A shallow helical surface that mixes greasy and charged side chains sets a binder two tasks: to cover the hydrocarbon, and to leave each nearby charge paired or in water. The site here, on an Hpt domain-containing protein from Desulfovibrionaceae, placed leucine, isoleucine and aromatic rings alongside arginines and carboxylates.

Target sequence: MKMDKIIEIIDGDLAPIIPRFMDNSKRELEAMLQALEAGEYETLSRLGHNTKGAGFGYGFMGMGEIGRTIEQSAKENDEQACRTAADELRHYLECVEVQYQK

Starting minibinder, 91 residues: SAVVELDPEEVNLSDELIEFLRELGEEHDEDGGFSGEEVTIEINGKEYKIQPMIFAVPYDPDEDEDIYNFAFIFVDENGEKRLLDVQIEAN

A model of the two together, with the target as the first chain:
Amino acid sequence: MKMDKIIEIIDGDLAPIIPRFMDNSKRELEAMLQALEAGEYETLSRLGHNTKGAGFGYGFMGMGEIGRTIEQSAKENDEQACRTAADELRHYLECVEVQYQK
Amino acid sequence: SAVVELDPEEVNLSDELIEFLRELGEEHDEDGGFSGEEVTIEINGKEYKIQPMIFAVPYDPDEDEDIYNFAFIFVDENGEKRLLDVQIEAN
């Protein structure tokens, strides 16, 4: 099965910190999964909020939208919606390709 | 053309700038982040006008507050592009 291509166009001046940003985002996902398994929806909502802000701020628009969904679903204590969105974030992080621009 | 990251430990941000950035982060917290209006920062005694990028950083469960991350891209006194990536604790 071919993986879907997710392309994010990122300011080339950010290139030095993008590897660190991606590693941090993967750690955030693991923290989200732990919060979800523990039923800690306030924590999950804050993690979603942070992913939303980091995604949009760095120009990872798809990440920002998923973070928004996680934040909102966690505020509703909607376990299934949170789990679905976390799975979407995992897929996003596995598939995203960064293209840099001036 | 290559951007070189500046070591945050080599930079002294004024208290006034830190407070301004904290207030800016709080103003846009509900937006989740933005690339926004030009600000003046002082780095090692020199002033620069830059456009910050504001984004939230990972929640620390041992801390009760968010952290705002700012990235500043500017040209230093030697003509080199620099990136300064700093974290401001939200209150």

All structures and outcomes were computed from models of the interface, and none was measured. Each variant was made from the parent, the best design up to that point. Residues are the binder's unless assigned to the target.

## Variant 1

When valine 3 to arginine, aspartate 31 to glycine and lysine 81 to histidine were introduced, predicted binding weakened. Val3 and Lys81 had rested against target Asp13, the lysine forming a salt bridge that a mostly neutral histidine would probably lose. No reliable pose emerged.

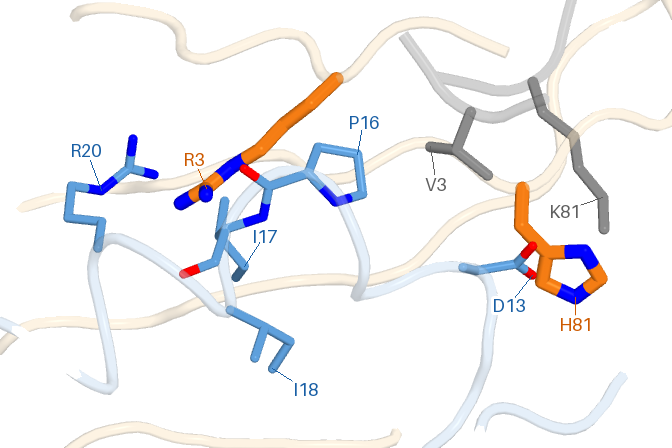
Valine 3 to arginine and lysine 81 to histidine, overlaid on the parent's pose, with old side chains gray, new ones orange, and target residues including Asp13 and Pro16 blue. In every panel, a dashed line is a polar contact in that particular model; only those that persist from model to model count as bonds in the text.

## Variant 2

With glycine 32 to alanine, lysine 81 to valine and aspartate 85 to tyrosine, binding was likely to be poorer. The binder's placement was uncertain, but the swaps removed the charges that had paired with target Asp13 and Arg20.

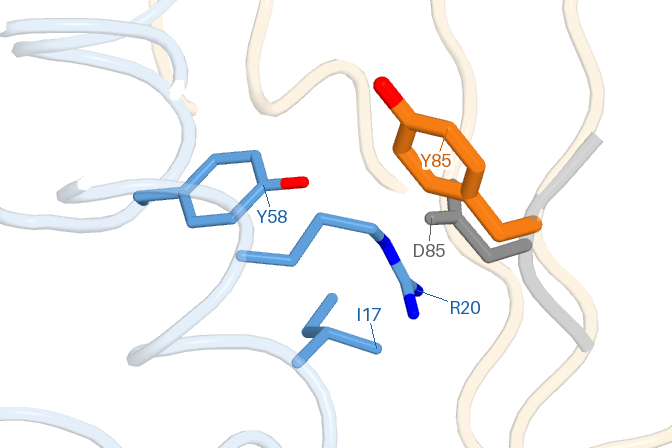
Aspartate 85 to tyrosine, overlaid near target Ile17, Arg20 and Tyr58.

## Variant 3

Valine 3 to glutamine, valine 57 to asparagine and leucine 83 to threonine were together predicted to be unfavorable. Leu83 had covered target Pro16 and Ile17, which a shorter, polar threonine might shield less well. No dependable model confirmed this.

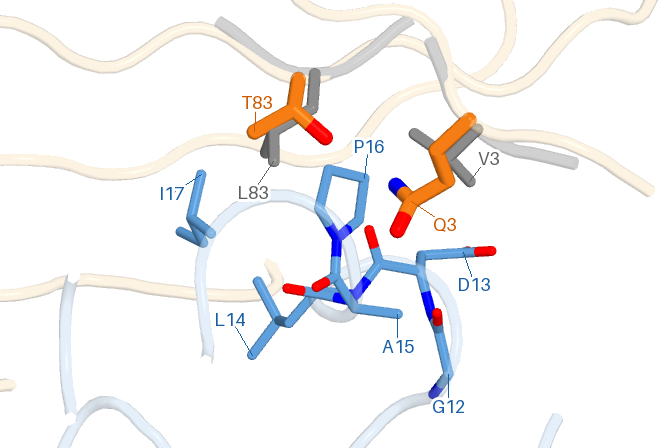
Leucine 83 to threonine and valine 3 to glutamine, overlaid near target Asp13, Pro16 and Ile17.

## Variant 4

For alanine 56 to aspartate, aspartate 66 to threonine, valine 75 to lysine and lysine 81 to isoleucine, the computed verdict was worse binding. Asp66 and Lys81 had paired with target Arg46 and Asp13, respectively. The new pose was unresolved, though Asp56 may also have buried a charge near target Ala54.

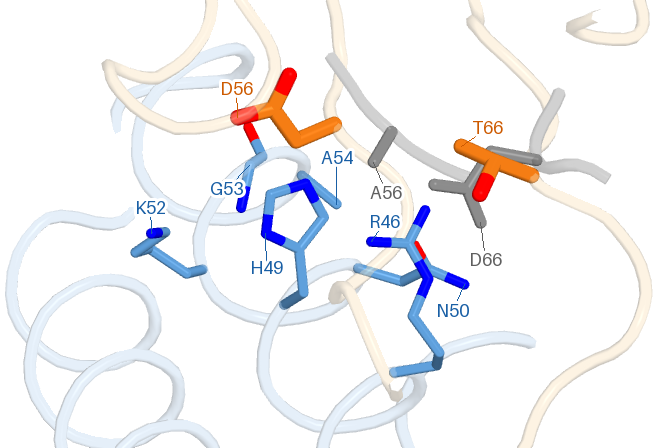
Alanine 56 to aspartate and aspartate 66 to threonine, overlaid near target Arg46, Asn50 and Ala54.

## Variant 5

When aspartate 29 to asparagine, glutamate 30 to glutamine, glycine 33 to alanine and alanine 71 to serine were introduced, modelled binding declined. Asp29 had hydrogen-bonded to target His49, while the others only grazed the surface. Without a trustworthy pose, the cause remained open.

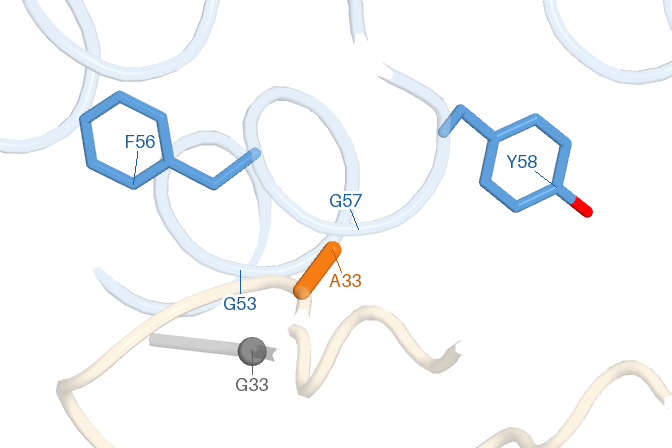
Glycine 33 to alanine, overlaid near target Gly53, Phe56 and Gly57.

## Variant 6

With valine 3 to isoleucine, valine 57 to alanine and aspartate 66 to threonine, binding was expected to be comparable. Ile3 kept target Asp13 and reached target Pro16. Thr66 gave up the salt bridge to target Arg46, but Asp64 took it over, perhaps compensating. The starting design remained the parent.

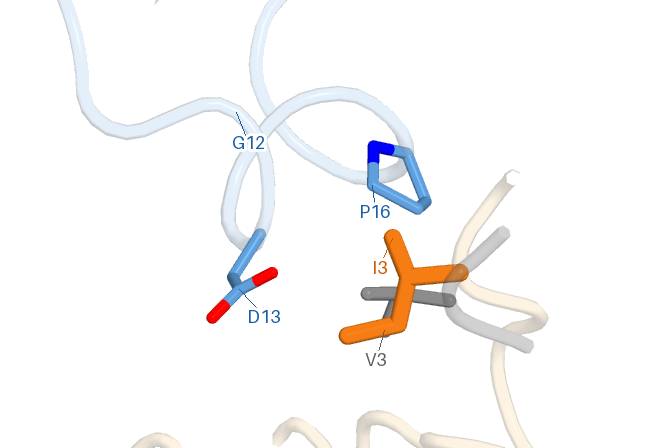
Valine 3 to isoleucine beside target Gly12, Asp13 and Pro16.

## Variant 7

Phenylalanine 34 to tyrosine, proline 58 to phenylalanine and alanine 71 to proline were together strongly favorable for predicted binding. Pro58 had lain against target Glu28, whereas Phe58 met target Phe21 and Asn24. Ala71 had merely brushed target Leu14, whereas Pro71 nestled against target Leu14, Ile17 and Tyr58. Tyr34 made no lasting contact.

The pose shifted, with Ile54 taking over target Leu14 and Tyr58 from Met53 and Phe55. Better nonpolar burial plausibly explained the gain, although no swap was tested alone. This variant became the parent.

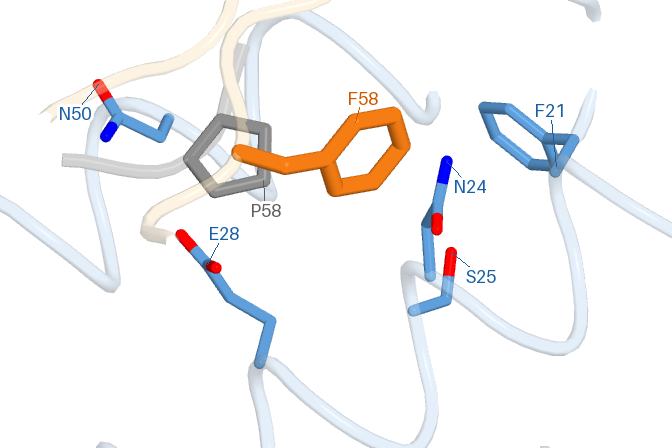
Proline 58 to phenylalanine beside target Phe21, Asn24 and Glu28.

## Variant 8

For glycine 32 to glutamate, isoleucine 54 to valine and aspartate 85 to asparagine, the computed verdict was far worse binding. The shorter Val54 no longer reached target Leu14. Neutral Asn85 lost the salt bridge to target Arg20 and only skimmed target Ile17. Either conservative swap may have been costly.

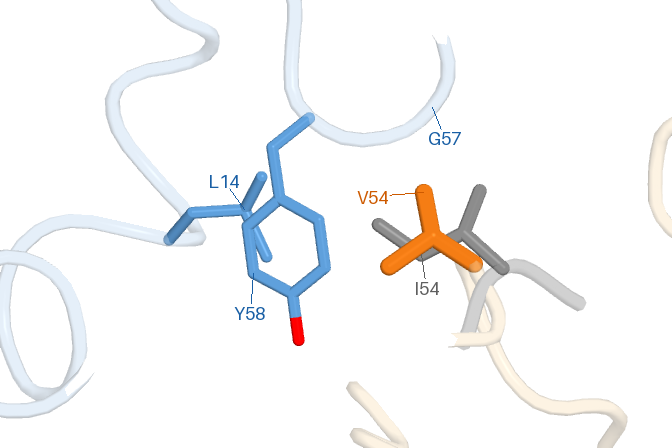
Isoleucine 54 to valine beside target Leu14, Gly57 and Tyr58.

## Variant 9

When asparagine 69 to tyrosine, isoleucine 73 to histidine, lysine 81 to arginine and leucine 83 to arginine entered the parent, predicted binding fell sharply. Leu83 had covered target Leu14, Pro16 and Ile17, a greasy patch probably ill suited to a charge. The complex could not be modelled reliably.

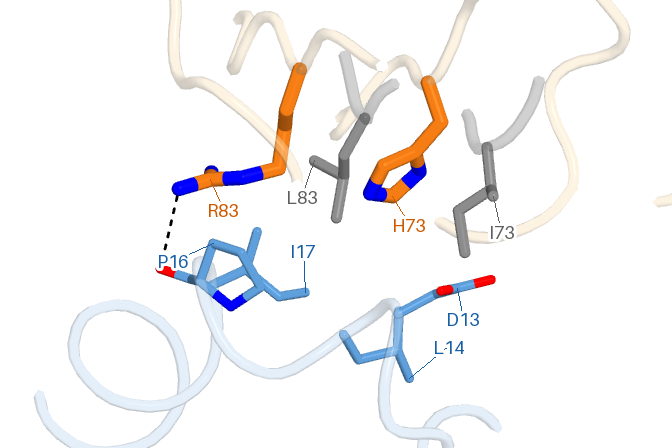
Leucine 83 to arginine and isoleucine 73 to histidine near target Asp13, Leu14, Pro16 and Ile17.

## Variant 10

With glutamate 5 to aspartate, aspartate 29 to glutamate and leucine 83 to proline, binding was expected to be much poorer. Asp5, a methylene shorter, lost the salt bridge to target Arg20. Pro83 retained only target Pro16 and, lacking a backbone amide hydrogen, may have disturbed its strand.

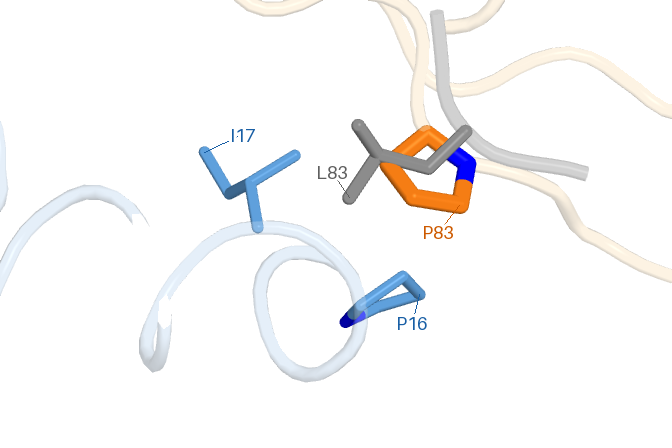
Leucine 83 to proline near target Pro16 and Ile17, with the parent overlaid on the new pose.

## Variant 11

Phenylalanine 55 to isoleucine, alanine 56 to leucine, phenylalanine 58 to leucine and isoleucine 73 to valine were together predicted to be highly unfavorable. Leu58 only brushed target Phe21 and Asn24, suggesting that the ring's shape had mattered. Leu56 traded target Ala54 for target Gly57, and Pro71 lost target Tyr58.

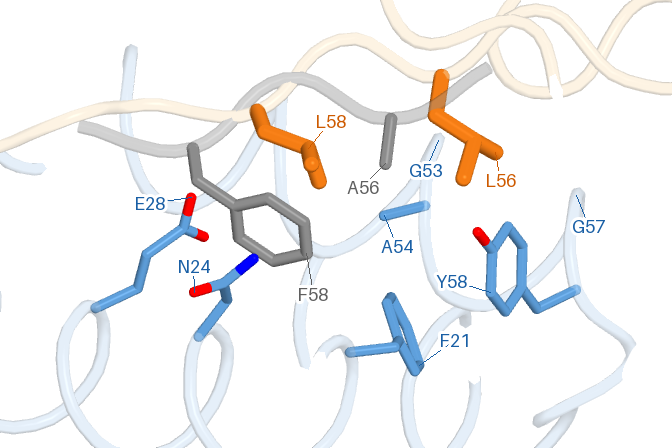
Phenylalanine 58 to leucine and alanine 56 to leucine near target Phe21, Asn24, Ala54 and Tyr58.

## Variant 12

For aspartate 29 to histidine, phenylalanine 58 to glutamine, lysine 81 to histidine and aspartate 85 to tyrosine, the modelled verdict was much weaker binding. No convincing pose was found, perhaps because the ring against target Phe21 disappeared along with charges facing target Asp13 and Arg20.

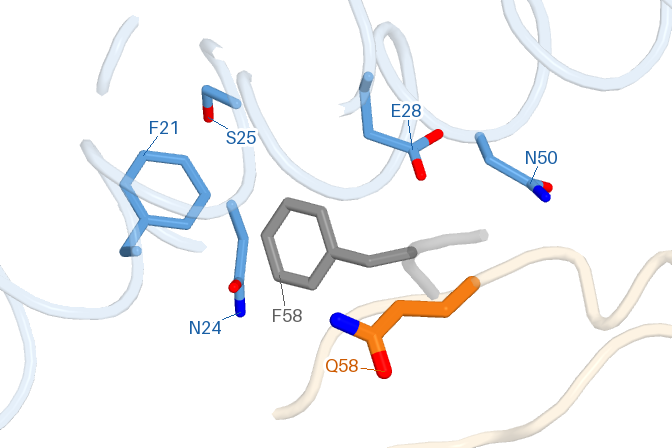
Phenylalanine 58 to glutamine near target Phe21, Asn24 and Glu28.

## Variant 13

When glutamate 5 to threonine, phenylalanine 55 to asparagine and leucine 83 to tyrosine were introduced, computed binding dropped steeply. Threonine could not reproduce the salt bridge to target Arg20, and tyrosine may have fitted poorly against target Pro16 and Ile17. The geometry remained uncertain.

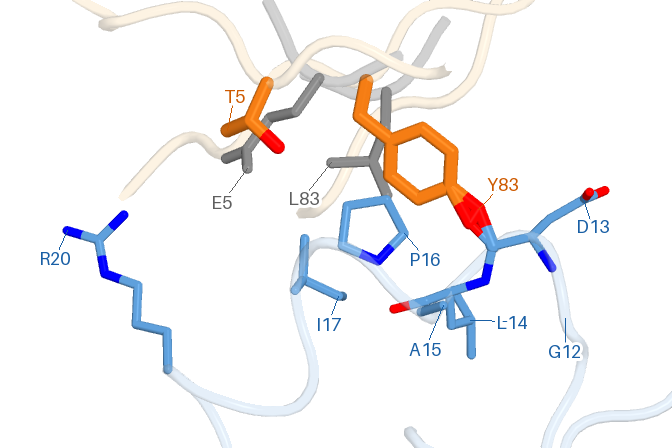
Leucine 83 to tyrosine and glutamate 5 to threonine near target Pro16, Ile17 and Arg20.

## Variant 14

With glutamate 5 to tyrosine, alanine 56 to methionine, phenylalanine 58 to glutamine and lysine 81 to alanine, binding was expected to be far poorer. The binder found no settled position. Removing the Phe58 ring and charged partners of target Arg20 and Asp13 offered several possible causes.

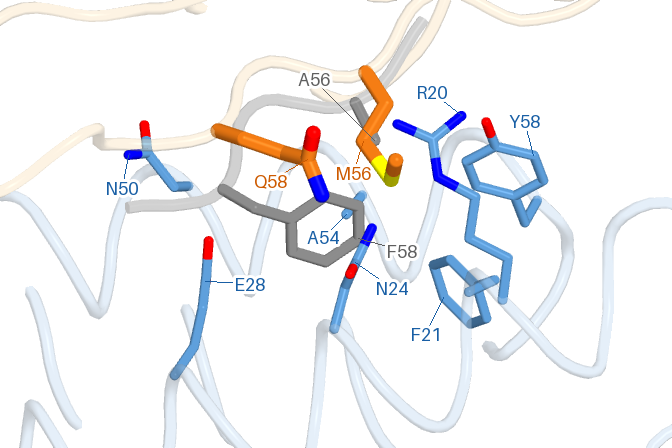
Phenylalanine 58 to glutamine and alanine 56 to methionine near target Phe21, Asn24, Ala54 and Tyr58.

## Variant 15

Tyrosine 59 to arginine, leucine 83 to tyrosine and aspartate 85 to glycine were together very unfavorable for predicted binding. Tyr59 had leaned on target Leu47 and made a backbone hydrogen bond to target Glu28. Although the pose was doubtful, Arg59 might have been repelled by target Arg46, and Gly85 offered target Arg20 no charge.

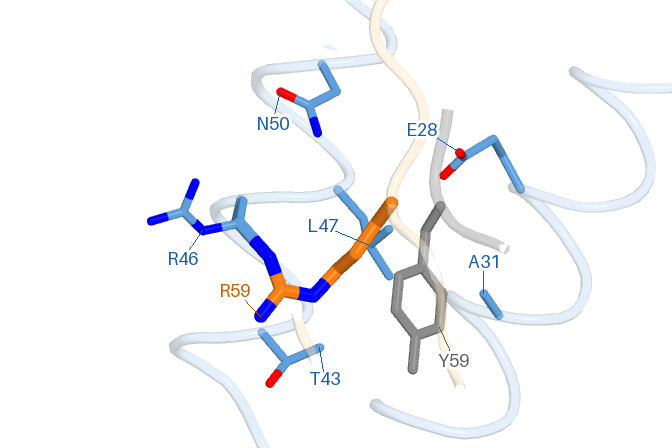
Tyrosine 59 to arginine near target Glu28, Arg46 and Leu47.

## Variant 16

For aspartate 31 to methionine, phenylalanine 55 to tyrosine and alanine 56 to leucine, the computed verdict was far weaker binding. Leu56 kept alanine's partners and added target Phe21, but Tyr55 made no lasting contact and Pro71 lost target Leu14. Crowding was possible, though the contacts did not explain so large a loss.

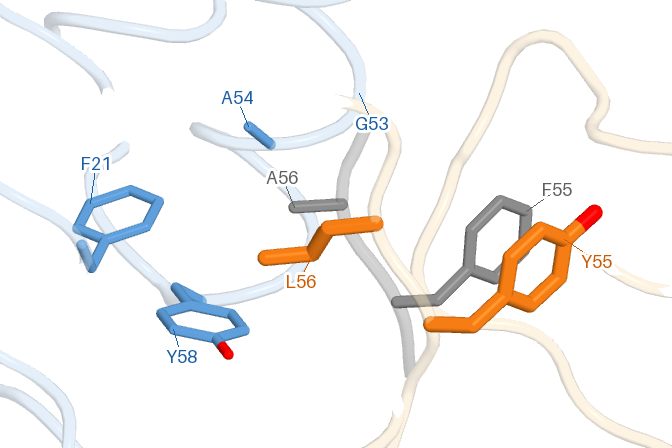
Alanine 56 to leucine and phenylalanine 55 to tyrosine near target Phe21, Ala54 and Tyr58.

## Variant 17

When glutamate 10 to aspartate, leucine 17 to methionine, aspartate 29 to glutamine and glutamate 80 to lysine were introduced, predicted binding improved. Asp29 had only grazed target His49, whereas Gln29 made a backbone hydrogen bond to it. The other swapped residues had no steady target partner, and Pro71 lost target Ile17. The hydrogen bond may have helped, but no swap was isolated. All four were kept.

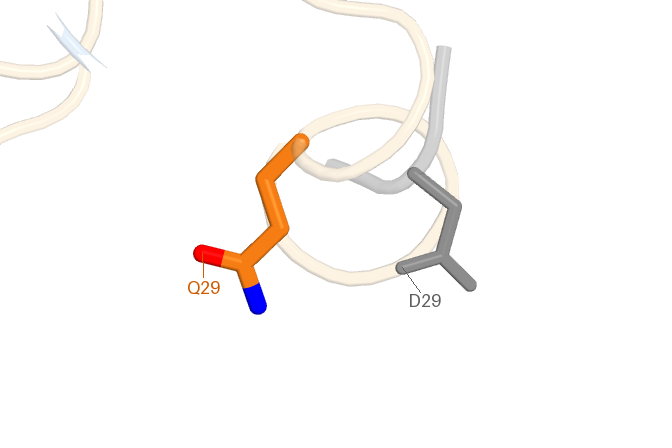
Aspartate 29 to glutamine, with the parent overlaid on the new pose and no target residue near enough to draw.

## The resulting design

Variant 17, which also carried the swaps of variant 7, was the best design, with predicted binding far better than at the start.

Final sequence: SAVVELDPEDVNLSDEMIEFLRELGEEHQEDGGYSGEEVTIEINGKEYKIQPMIFAVFYDPDEDEDIYNFPFIFVDENGKKRLLDVQIEAN

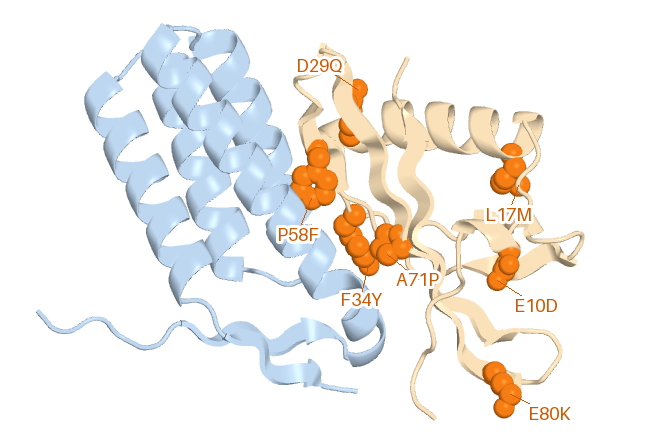
The final complex, with the target pale blue, the binder pale orange and side chains changed from the start as orange spheres.

The predictions favored a closely fitted nonpolar center. Aromatic Phe58 met target Phe21 and Asn24, Tyr59 covered target Leu47, and small Ala56 sat against target Ala54 and Tyr58. Aliphatic Ile54, Pro71, Ile73 and Leu83 shared the patch formed by target Leu14, Pro16 and Ile17.

Around that center, the models favored complementary charges: Lys81 for target Asp13, Glu5 and Asp85 for target Arg20, and a carboxylate for target Arg46, supplied by Asp66 or apparently by Asp64. Gln29 added a backbone hydrogen bond with target His49.

The changes to avoid, each inferred from combined swaps, were removing the ring at position 58, enlarging Ala56, replacing Leu83 or Lys81, and shortening or neutralizing the acids facing target Arg20.